User: The target is LmbU from Micromonospora.

Target sequence: MSFEHWERTGAQLSGIVDSSSWCLGDWLVYGKEQYADRYRHVVQAVGLDYQTLRNYAWVAGRFPLARRRSGLSFQHHAEVAAMSPDEQDRWLDEAETQIWSVKQLRAAIKATRSDRTTETIRTALMPRIPIPDRRLTRWRQAAHQSSVELDQWIVSTLDRAAAETLDKTTHDETE

Starting minibinder: SWEEEFAKLMKSGDEEELEKLIERRLEETMESLEEAIKNGASEEIIDKLIKIIRILIIMLKLLYKFRNSQ

Predicted starting complex, target first:
Amino acid sequence: MSFEHWERTGAQLSGIVDSSSWCLGDWLVYGKEQYADRYRHVVQAVGLDYQTLRNYAWVAGRFPLARRRSGLSFQHHAEVAAMSPDEQDRWLDEAETQIWSVKQLRAAIKATRSDRTTETIRTALMPRIPIPDRRLTRWRQAAHQSSVELDQWIVSTLDRAAAETLDKTTHDETE
Amino acid sequence: SWEEEFAKLMKSGDEEELEKLIERRLEETMESLEEAIKNGASEEIIDKLIKIIRILIIMLKLLYKFRNSQ
């Protein structure tokens, strides 16, 4: 038996894994539609991980046959199944173009979400500052007119002032 | 192809033929697994065969439960 025969067999098996996964998912979707009241009891009675079976059905239901990429595995589709159709297509296009494994696709998605995630927010308490009642009343009125809570009004006002101060320093250096 | 016949039998509700179709692939896949183990196939090949077998067994269990719950 040649090494090339072993390689071809591996590719054929990957195709069978994928087609079997789609068939199981389609069958579960069909059963849910045709046997609605019995579906849940039958799936639970099989004694398998209920979430695993729901995943097969859910992924198959998210991808009509025309939107399935024959060059990508069932699991590639599973990784993006929760996304919008436009996002699914963008990720699957990239995975096809770059010839990504499932692991590489997953890592790329995670990296993108990390870049979009806001920084870990450390908090500190504001110092306790005694404020005359008249001044605080004026601040409350300003916040009310702006349709925001007082604490939000204070924070946004200070943020704006800080930005102006820091921006003026930058402009003086560049100008 | 097996996938096309599966889809056809699934939609037609011919459970007896569907069971036979699944059982034939299961038997063939189990034979392939035995041969792969004897030949010292890679873990990747063995894992794929086991995954196929698991899916086929799931299908048979579902079919059996649907039949018995009618």
């Amino acid at each position: 038996m040649s090494f090339e025969h072993w390689e071809r067999t591996g590719a054929q098996l990957s195709g069978i894994v994928d087609s079997s996964s789609w068939c199981l998912g389609d069958w579960l979707v069909y059963g849910k539609e045709q046997y609605a009241d019995r579906y849940r009891h039958v799936v639970q009675a099989v004694g398998l991980d209920y979430q695993t079976l729901r995943n097969y059905a859910w992924v198959a239901g998210r991808f009509p046959l025309a939107r399935r990429r024959s060059g990508l595995s069932f699991q590639h589709h599973a990784e993006v199944a929760a996304m919008s159709p436009d996002e699914q297509d963008r990720w699957l296009d990239e995975a096809e173009t770059q010839i990504w494994s499932v692991k590489q696709l997953r890592a790329a998605i995670k990296a993108t979400r990390s870049d979009r995630t806001t920084e870990t927010i450390r908090t500190a308490l504001m110092p306790r500052i005694p404020i005359p009642d008249r001044r605080l009343t004026r601040w409350r009125q300003a916040a009310h007119q702006s349709s925001v809570e007082l604490d939000q009004w204070i924070v946004s006002t200070l943020d704006r002032a800080a930005a102006e101060t820091l921006d003026k320093t930058t402009h003086d250096e560049t100008e | 192809s097996w996938e096309e016949e599966f889809a056809k039998l699934m939609k037609s509700g011919d459970e007896e033929e569907l069971e036979k179709l699944i059982e034939r692939r299961l038997e063939e896949t189990m034979e392939s697994l035995e041969e792969a183990i004897k030949n010292g196939a890679s873990e990747e090949i063995i894992d794929k065969l086991i995954k196929i077998i698991r899916i086929l067994i799931i299908m048979l269990k579902l079919l059996y439960k649907f039949r018995n719950s009618q």

Every structure here is computed, and every effect on binding is a judgement of the modelled interface, not a measurement.

Take the binder edit Met59Ile. Claim: this variant binds better than the starting design, our baseline. Agree or disagree?

Advisor: Disagree; it is predicted to bind worse. Met59, in the binder's third helix, rests against the target's Cys23, Leu24 and Trp27. With the shorter isoleucine there is no reliable placement on the target, so this baseline may depend on methionine's reach.

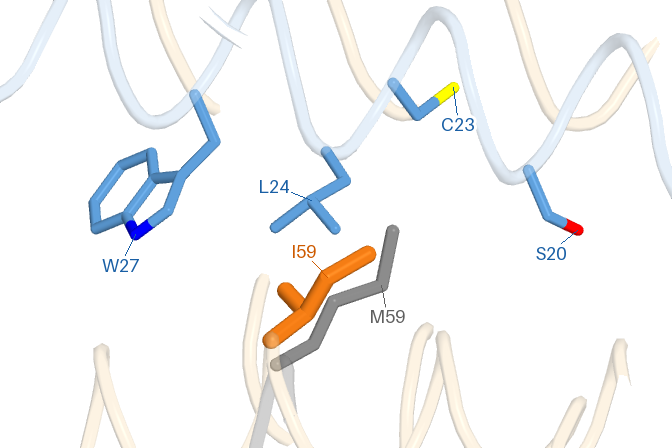
Met59Ile beside target Ser20, Cys23, Leu24 and Trp27, with the old side chain gray, the new one orange and target residues blue. Dashes in these pictures mark polar contacts in a single prediction; some don't hold up in repeat predictions, and the text doesn't count them.

User: Categorise Leu63Ile: affinity-enhancing, affinity-reducing or affinity-neutral.

Advisor: Affinity-reducing, as predicted for this baseline. Leu63, a turn further along, touches the target's Trp27. Isoleucine is similarly hydrophobic, yet the binding arrangement becomes uncertain, perhaps because this interface has little margin for changes in shape.

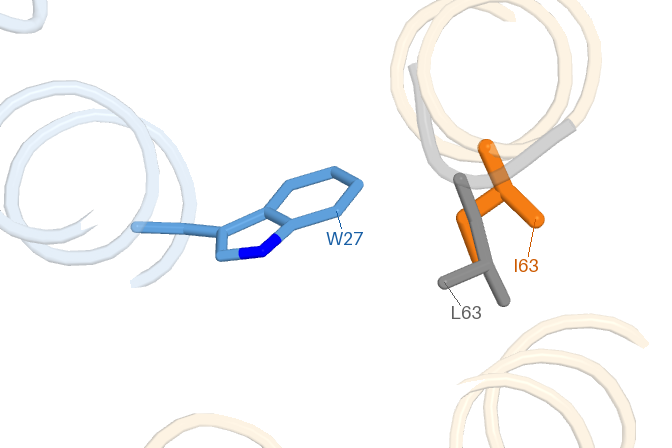
Leu63Ile beside target Trp27.

User: Does Arg54Ile with Met59Leu reduce affinity?

Advisor: Yes, predicted affinity decreases, and no convincing complex emerges. Binder Arg54, in the third helix, has no stable target contact, whereas Met59 meets target Cys23, Leu24 and Trp27. That makes Met59Leu the likelier cause, though the edits are not separated.

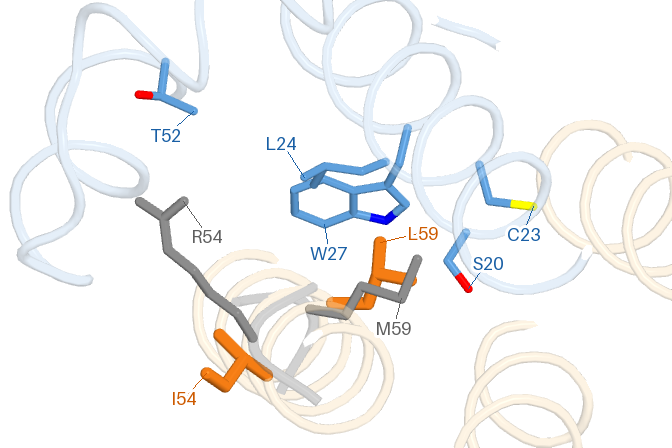
Arg54Ile and Met59Leu with target Ser20, Cys23, Leu24, Trp27 and Thr52.

User: Is Arg54Glu predicted to strengthen or weaken binding?

Advisor: Neither; predicted binding stays about the same. Neither side chain engages the target consistently, which may be why reversing the charge matters little. Small gains elsewhere, including a hydrogen bond from binder Lys51 to target Tyr56, bring no clear benefit, and the baseline stays.

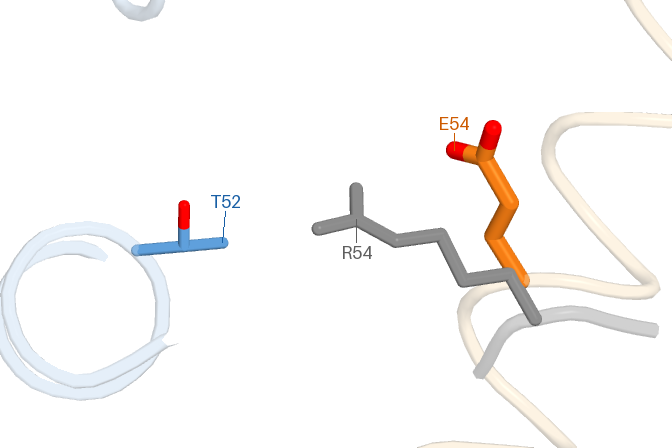
Arg54Glu near target Thr52.

User: Claim: Met59Leu with Ser69Ile makes a better binder than the baseline. Agree or disagree?

Advisor: Disagree; binding is expected to be worse, with no dependable bound structure. Ser69, in the binder's tail, hydrogen-bonds to target Arg38, which an isoleucine side chain cannot do. Met59's packing around target Trp27 may suffer too, so either edit could be responsible.

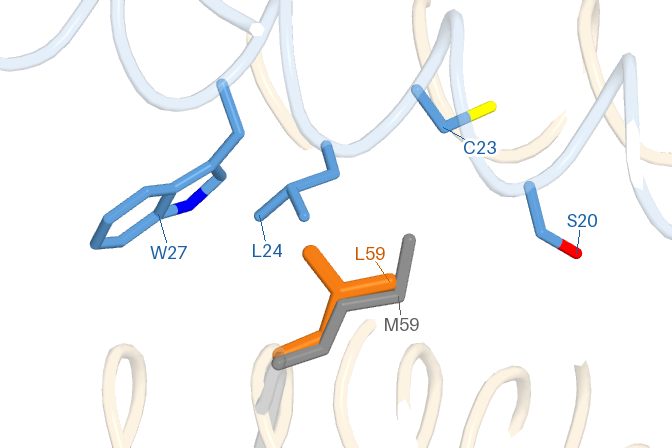
Met59Leu with target Ser20, Cys23, Leu24 and Trp27.

User: How would you categorise Ile52Tyr?

Advisor: Affinity-reducing, by prediction. Ile52, in the binder's third helix, nestles against target Ile16 and Val17. The variant has no well-defined position on the target, suggesting that a large ring with a polar tip suits this aliphatic patch poorly.

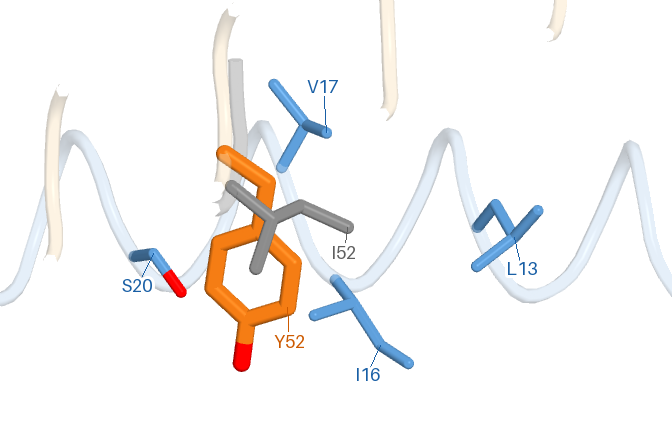
Ile52Tyr among target Leu13, Ile16, Val17 and Ser20.

User: Does Glu27Asp with Lys51Glu lower affinity?

Advisor: No, predicted affinity holds steady, so the baseline is unchanged. Binder position 27, in the second helix, has no lasting target contact either way. Glu51, in the third, leans on target Val17 as lysine does, presumably through its carbon chain. Binder Lys48 loses its hydrogen bond to the backbone of target Gly10 without evident cost.

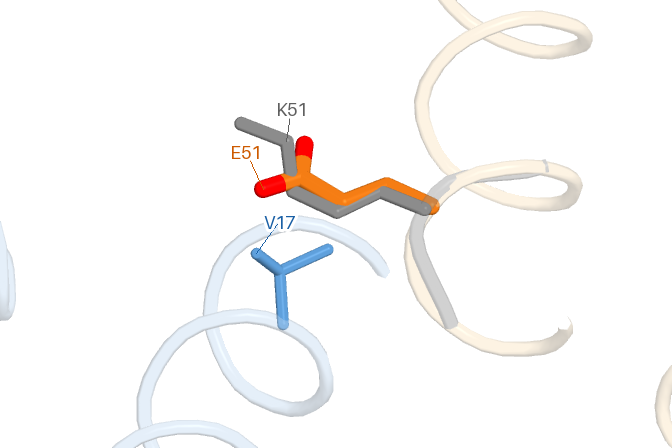
Lys51Glu beside target Val17.

User: Should Lys48Glu strengthen or weaken binding?

Advisor: It is predicted to weaken it, leaving the complex ill-defined. Binder Lys48 lies along target Leu13, Ser14 and Val17 and hydrogen-bonds to Ser14 and the Gly10 backbone. Glutamate is shorter and cannot donate hydrogen bonds, so it probably cannot fill that combined role.

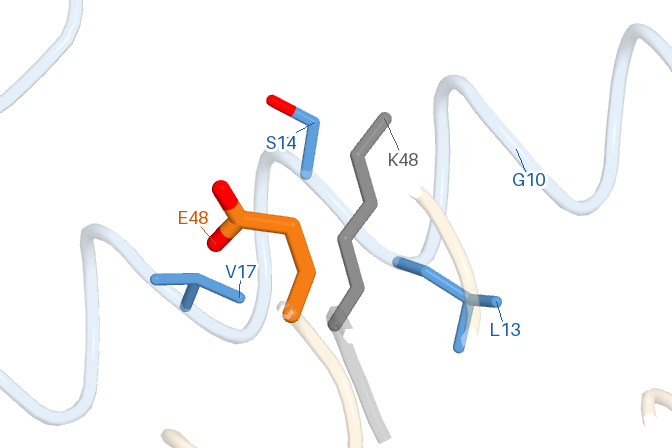
Lys48Glu with target Gly10, Leu13, Ser14 and Val17.

User: Claim: Phe66Tyr improves on the baseline. Agree or disagree?

Advisor: Disagree; modelled binding is worse. Phe66, late in the binder's third helix, sits against target Tyr35 and Val42, with a backbone hydrogen bond to Arg38. The tyrosine variant finds no trustworthy fit, possibly because its hydroxyl lacks room or a partner.

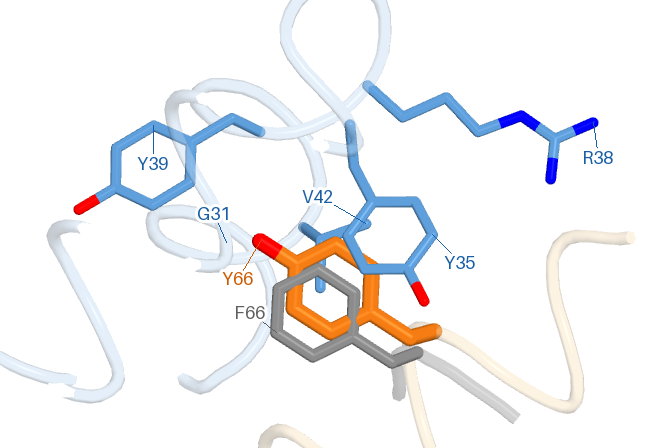
Phe66Tyr among target Gly31, Tyr35, Arg38, Tyr39 and Val42.

User: Which category fits Glu3Lys with Ala41Ile?

Advisor: Affinity-reducing in the prediction, with the binder's placement in doubt. Glu3, in its first helix, hydrogen-bonds to target Ser19 and touches Cys23, while Ala41, in a loop, has no regular target contact. Reversed charge or added loop bulk could each be the cause.

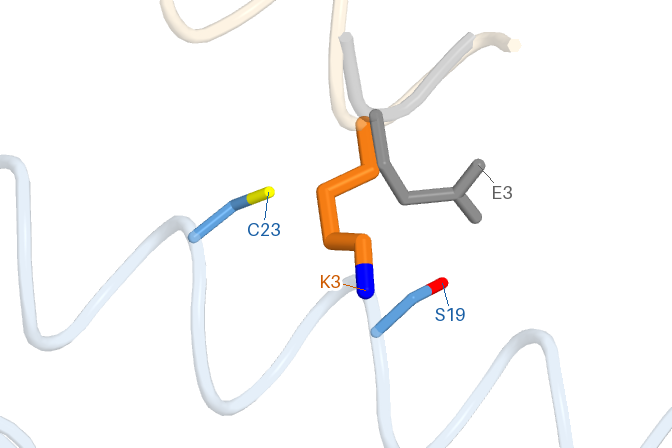
Glu3Lys beside target Ser19 and Cys23.

User: Does Ile58Lys reduce affinity?

Advisor: Yes, computed affinity falls, and no clear binding mode remains. Ile58, in the binder's third helix, meets target Leu24 and Leu48. Putting a charge between those leucines is probably costly.

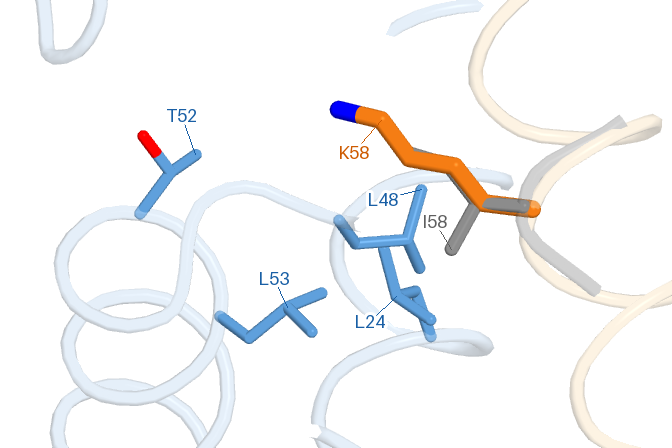
Ile58Lys with target Leu24, Leu48, Thr52 and Leu53.

User: Is Glu3Val expected to strengthen or weaken binding?

Advisor: It is expected to weaken it, and the docking is unreliable. Valine cannot reproduce binder Glu3's hydrogen bond to target Ser19 and has less reach toward Cys23. This spot may prefer a longer polar side chain that can accept hydrogen bonds.

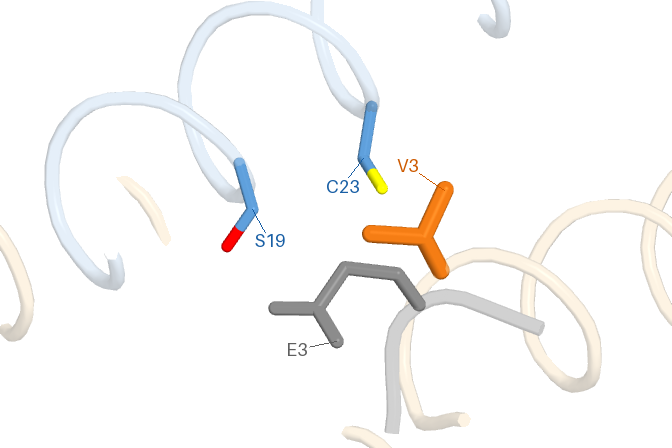
Glu3Val beside target Ser19 and Cys23.

User: Claim: Ser42Pro binds better than the baseline. Agree or disagree?

Advisor: Agree, it is predicted to bind better and becomes the baseline. Ser42, in the loop before the binder's third helix, makes no persistent target contact. Proline settles against target Trp6, and binder Ile45 gains contact with target Thr9. Proline rings pair well with aromatic faces, and this one may also stiffen the loop.

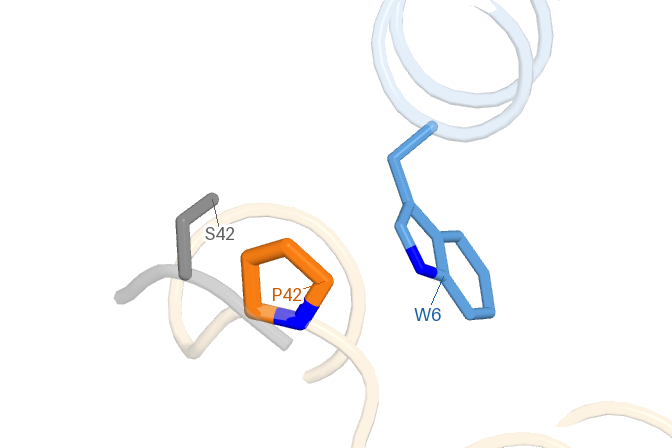
Ser42Pro beside target Trp6.

User: How would you classify Glu15Phe?

Advisor: Affinity-enhancing, by prediction, so it joins Pro42 in the baseline. Glu15, in the binder's second helix, does not hold onto the target, but phenylalanine reaches target Trp27 and Tyr30, plausibly covering exposed aromatic surface. Binder Phe66 also picks up target Trp27 and Gly31, while binder Lys65 loses touch with target Ala45.

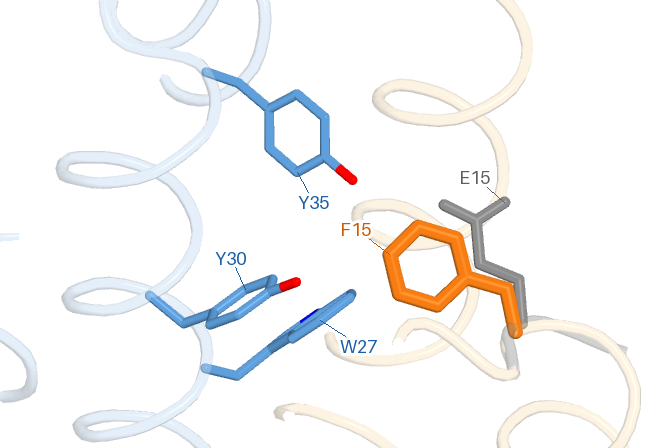
Glu15Phe with target Trp27, Tyr30 and Tyr35.

User: Does Asn39Glu with Lys65Ala reduce affinity?

Advisor: No, predicted affinity increases, and both edits carry forward. Asn39, in the binder's second helix, only grazes target Met1, whereas the longer glutamate lies against Met1 and Trp6. In the third helix, Ala65 keeps lysine's contact with target Val42. Elsewhere, binder Lys11 gains a backbone hydrogen bond to target Tyr30, while binder Met10 and Phe15 slip off target Asp26 and Trp27, respectively. Added coverage of Trp6 may help, but neither edit is tested alone.

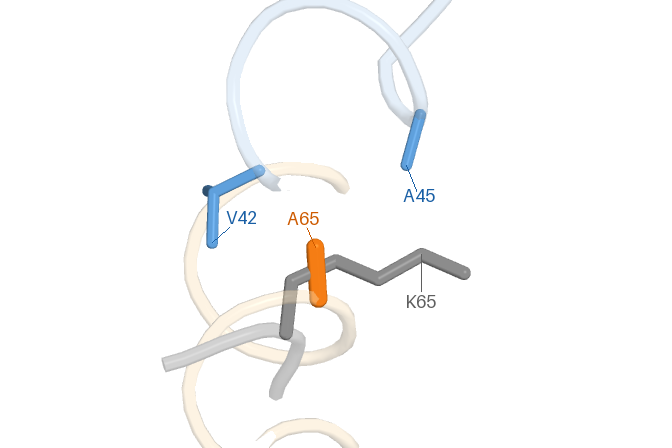
Lys65Ala beside target Val42 and Ala45.

User: Is Glu3Gln with Met59Ile predicted to strengthen or weaken binding?

Advisor: Predicted to strengthen it, making this the baseline. Binder Gln3 gives up glutamate's hydrogen bond to target Ser19 for one to Arg68, touching Trp22 and Leu65 as well as Cys23. Binder Trp2 takes over the Ser19 bond and also contacts target Ser20. Binder Ile59 keeps target Cys23 and Leu24 but drops Ser20 and Trp27, and binder Lys11 loses its bond to target Tyr30.

Met59Ile alone is unfavorable in the starting design, so its effect seems to depend on context. The new first-helix contacts or the earlier edits may compensate, though neither edit here can be credited individually.

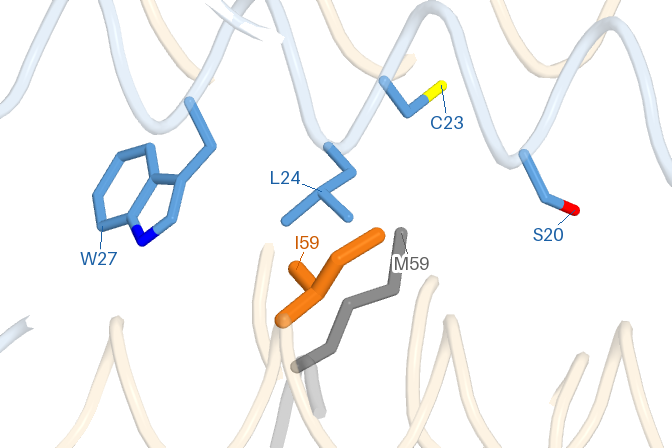
Met59Ile with target Ser20, Cys23, Leu24 and Trp27.

User: Claim: Glu44Tyr with Leu63Ile outdoes the baseline. Agree or disagree?

Advisor: Disagree; predicted binding is about equal, and neither edit is kept. Glu44, early in the binder's third helix, has no firm target contact, while tyrosine hydrogen-bonds to the backbone of target Trp6. Ile63 preserves leucine's contact with target Trp27. Binder Gln3 and Lys48 lose their hydrogen bonds to target Arg68 and Gly10, respectively, perhaps offsetting the gain. Leu63Ile, unfavorable earlier, appears tolerable in this setting.

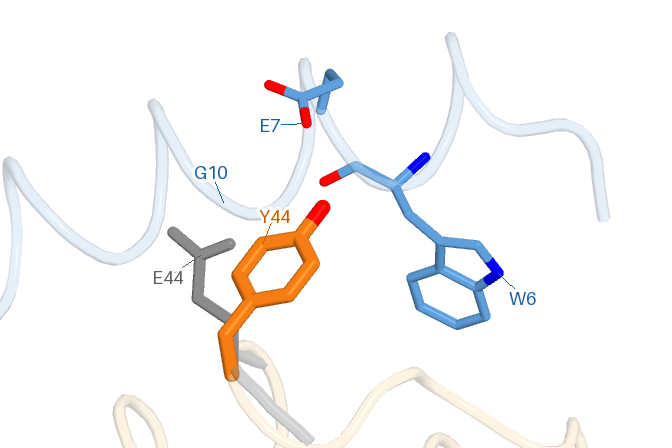
Glu44Tyr near target Trp6, Glu7 and Gly10.

User: Which design is best overall, and what does this target want?

Advisor: The best carries Glu3Gln, Glu15Phe, Asn39Glu, Ser42Pro, Met59Ile and Lys65Ala. It is predicted to bind far better than the starting design, with a confidently modelled interface.

Final sequence: SWQEEFAKLMKSGDFEELEKLIERRLEETMESLEEAIKEGAPEEIIDKLIKIIRILIIILKLLYAFRNSQ

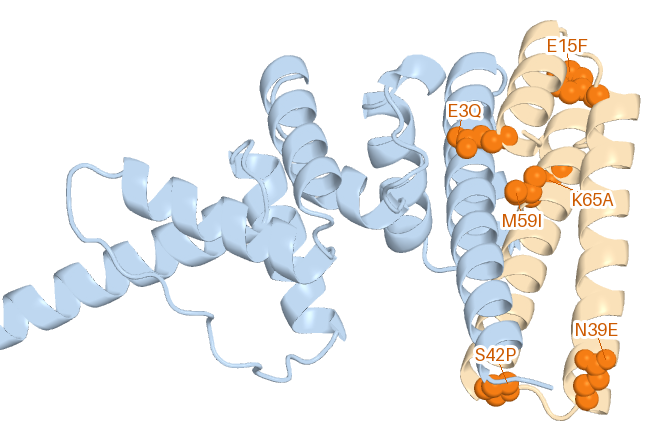
The final complex, with the target pale blue, the binder pale orange and side chains that differ from the start as orange spheres.

The predictions favor a hydrophobic face along the binder's third helix, with Ile45, Leu49, Ile52, Ile55, Ile58, Ile59 and Leu62 covering the target from Leu13 and Val17 to Leu24 and Val46. Target Trp27 is a hub, surrounded by binder Phe6, Met10, Phe15, Leu18, Leu62, Leu63 and Phe66.

At the edges, they favor rings against target aromatics: binder Pro42 on Trp6, and binder Phe15 on Trp27 and Tyr30. Polar partners complete the interface, with binder Lys48 bonding to target Gly10 and Ser14, and binder Gln3 to target Arg68. Binder positions 51 and 54 appear tolerant of charge reversal.

In the binder, the predictions argue against tyrosine at 52 or 66, lysine at 58, glutamate at 48 and valine at 3. Those results come from the starting design, however, and positions 59 and 63 show that an edit disfavored there can be accommodated once its surroundings change.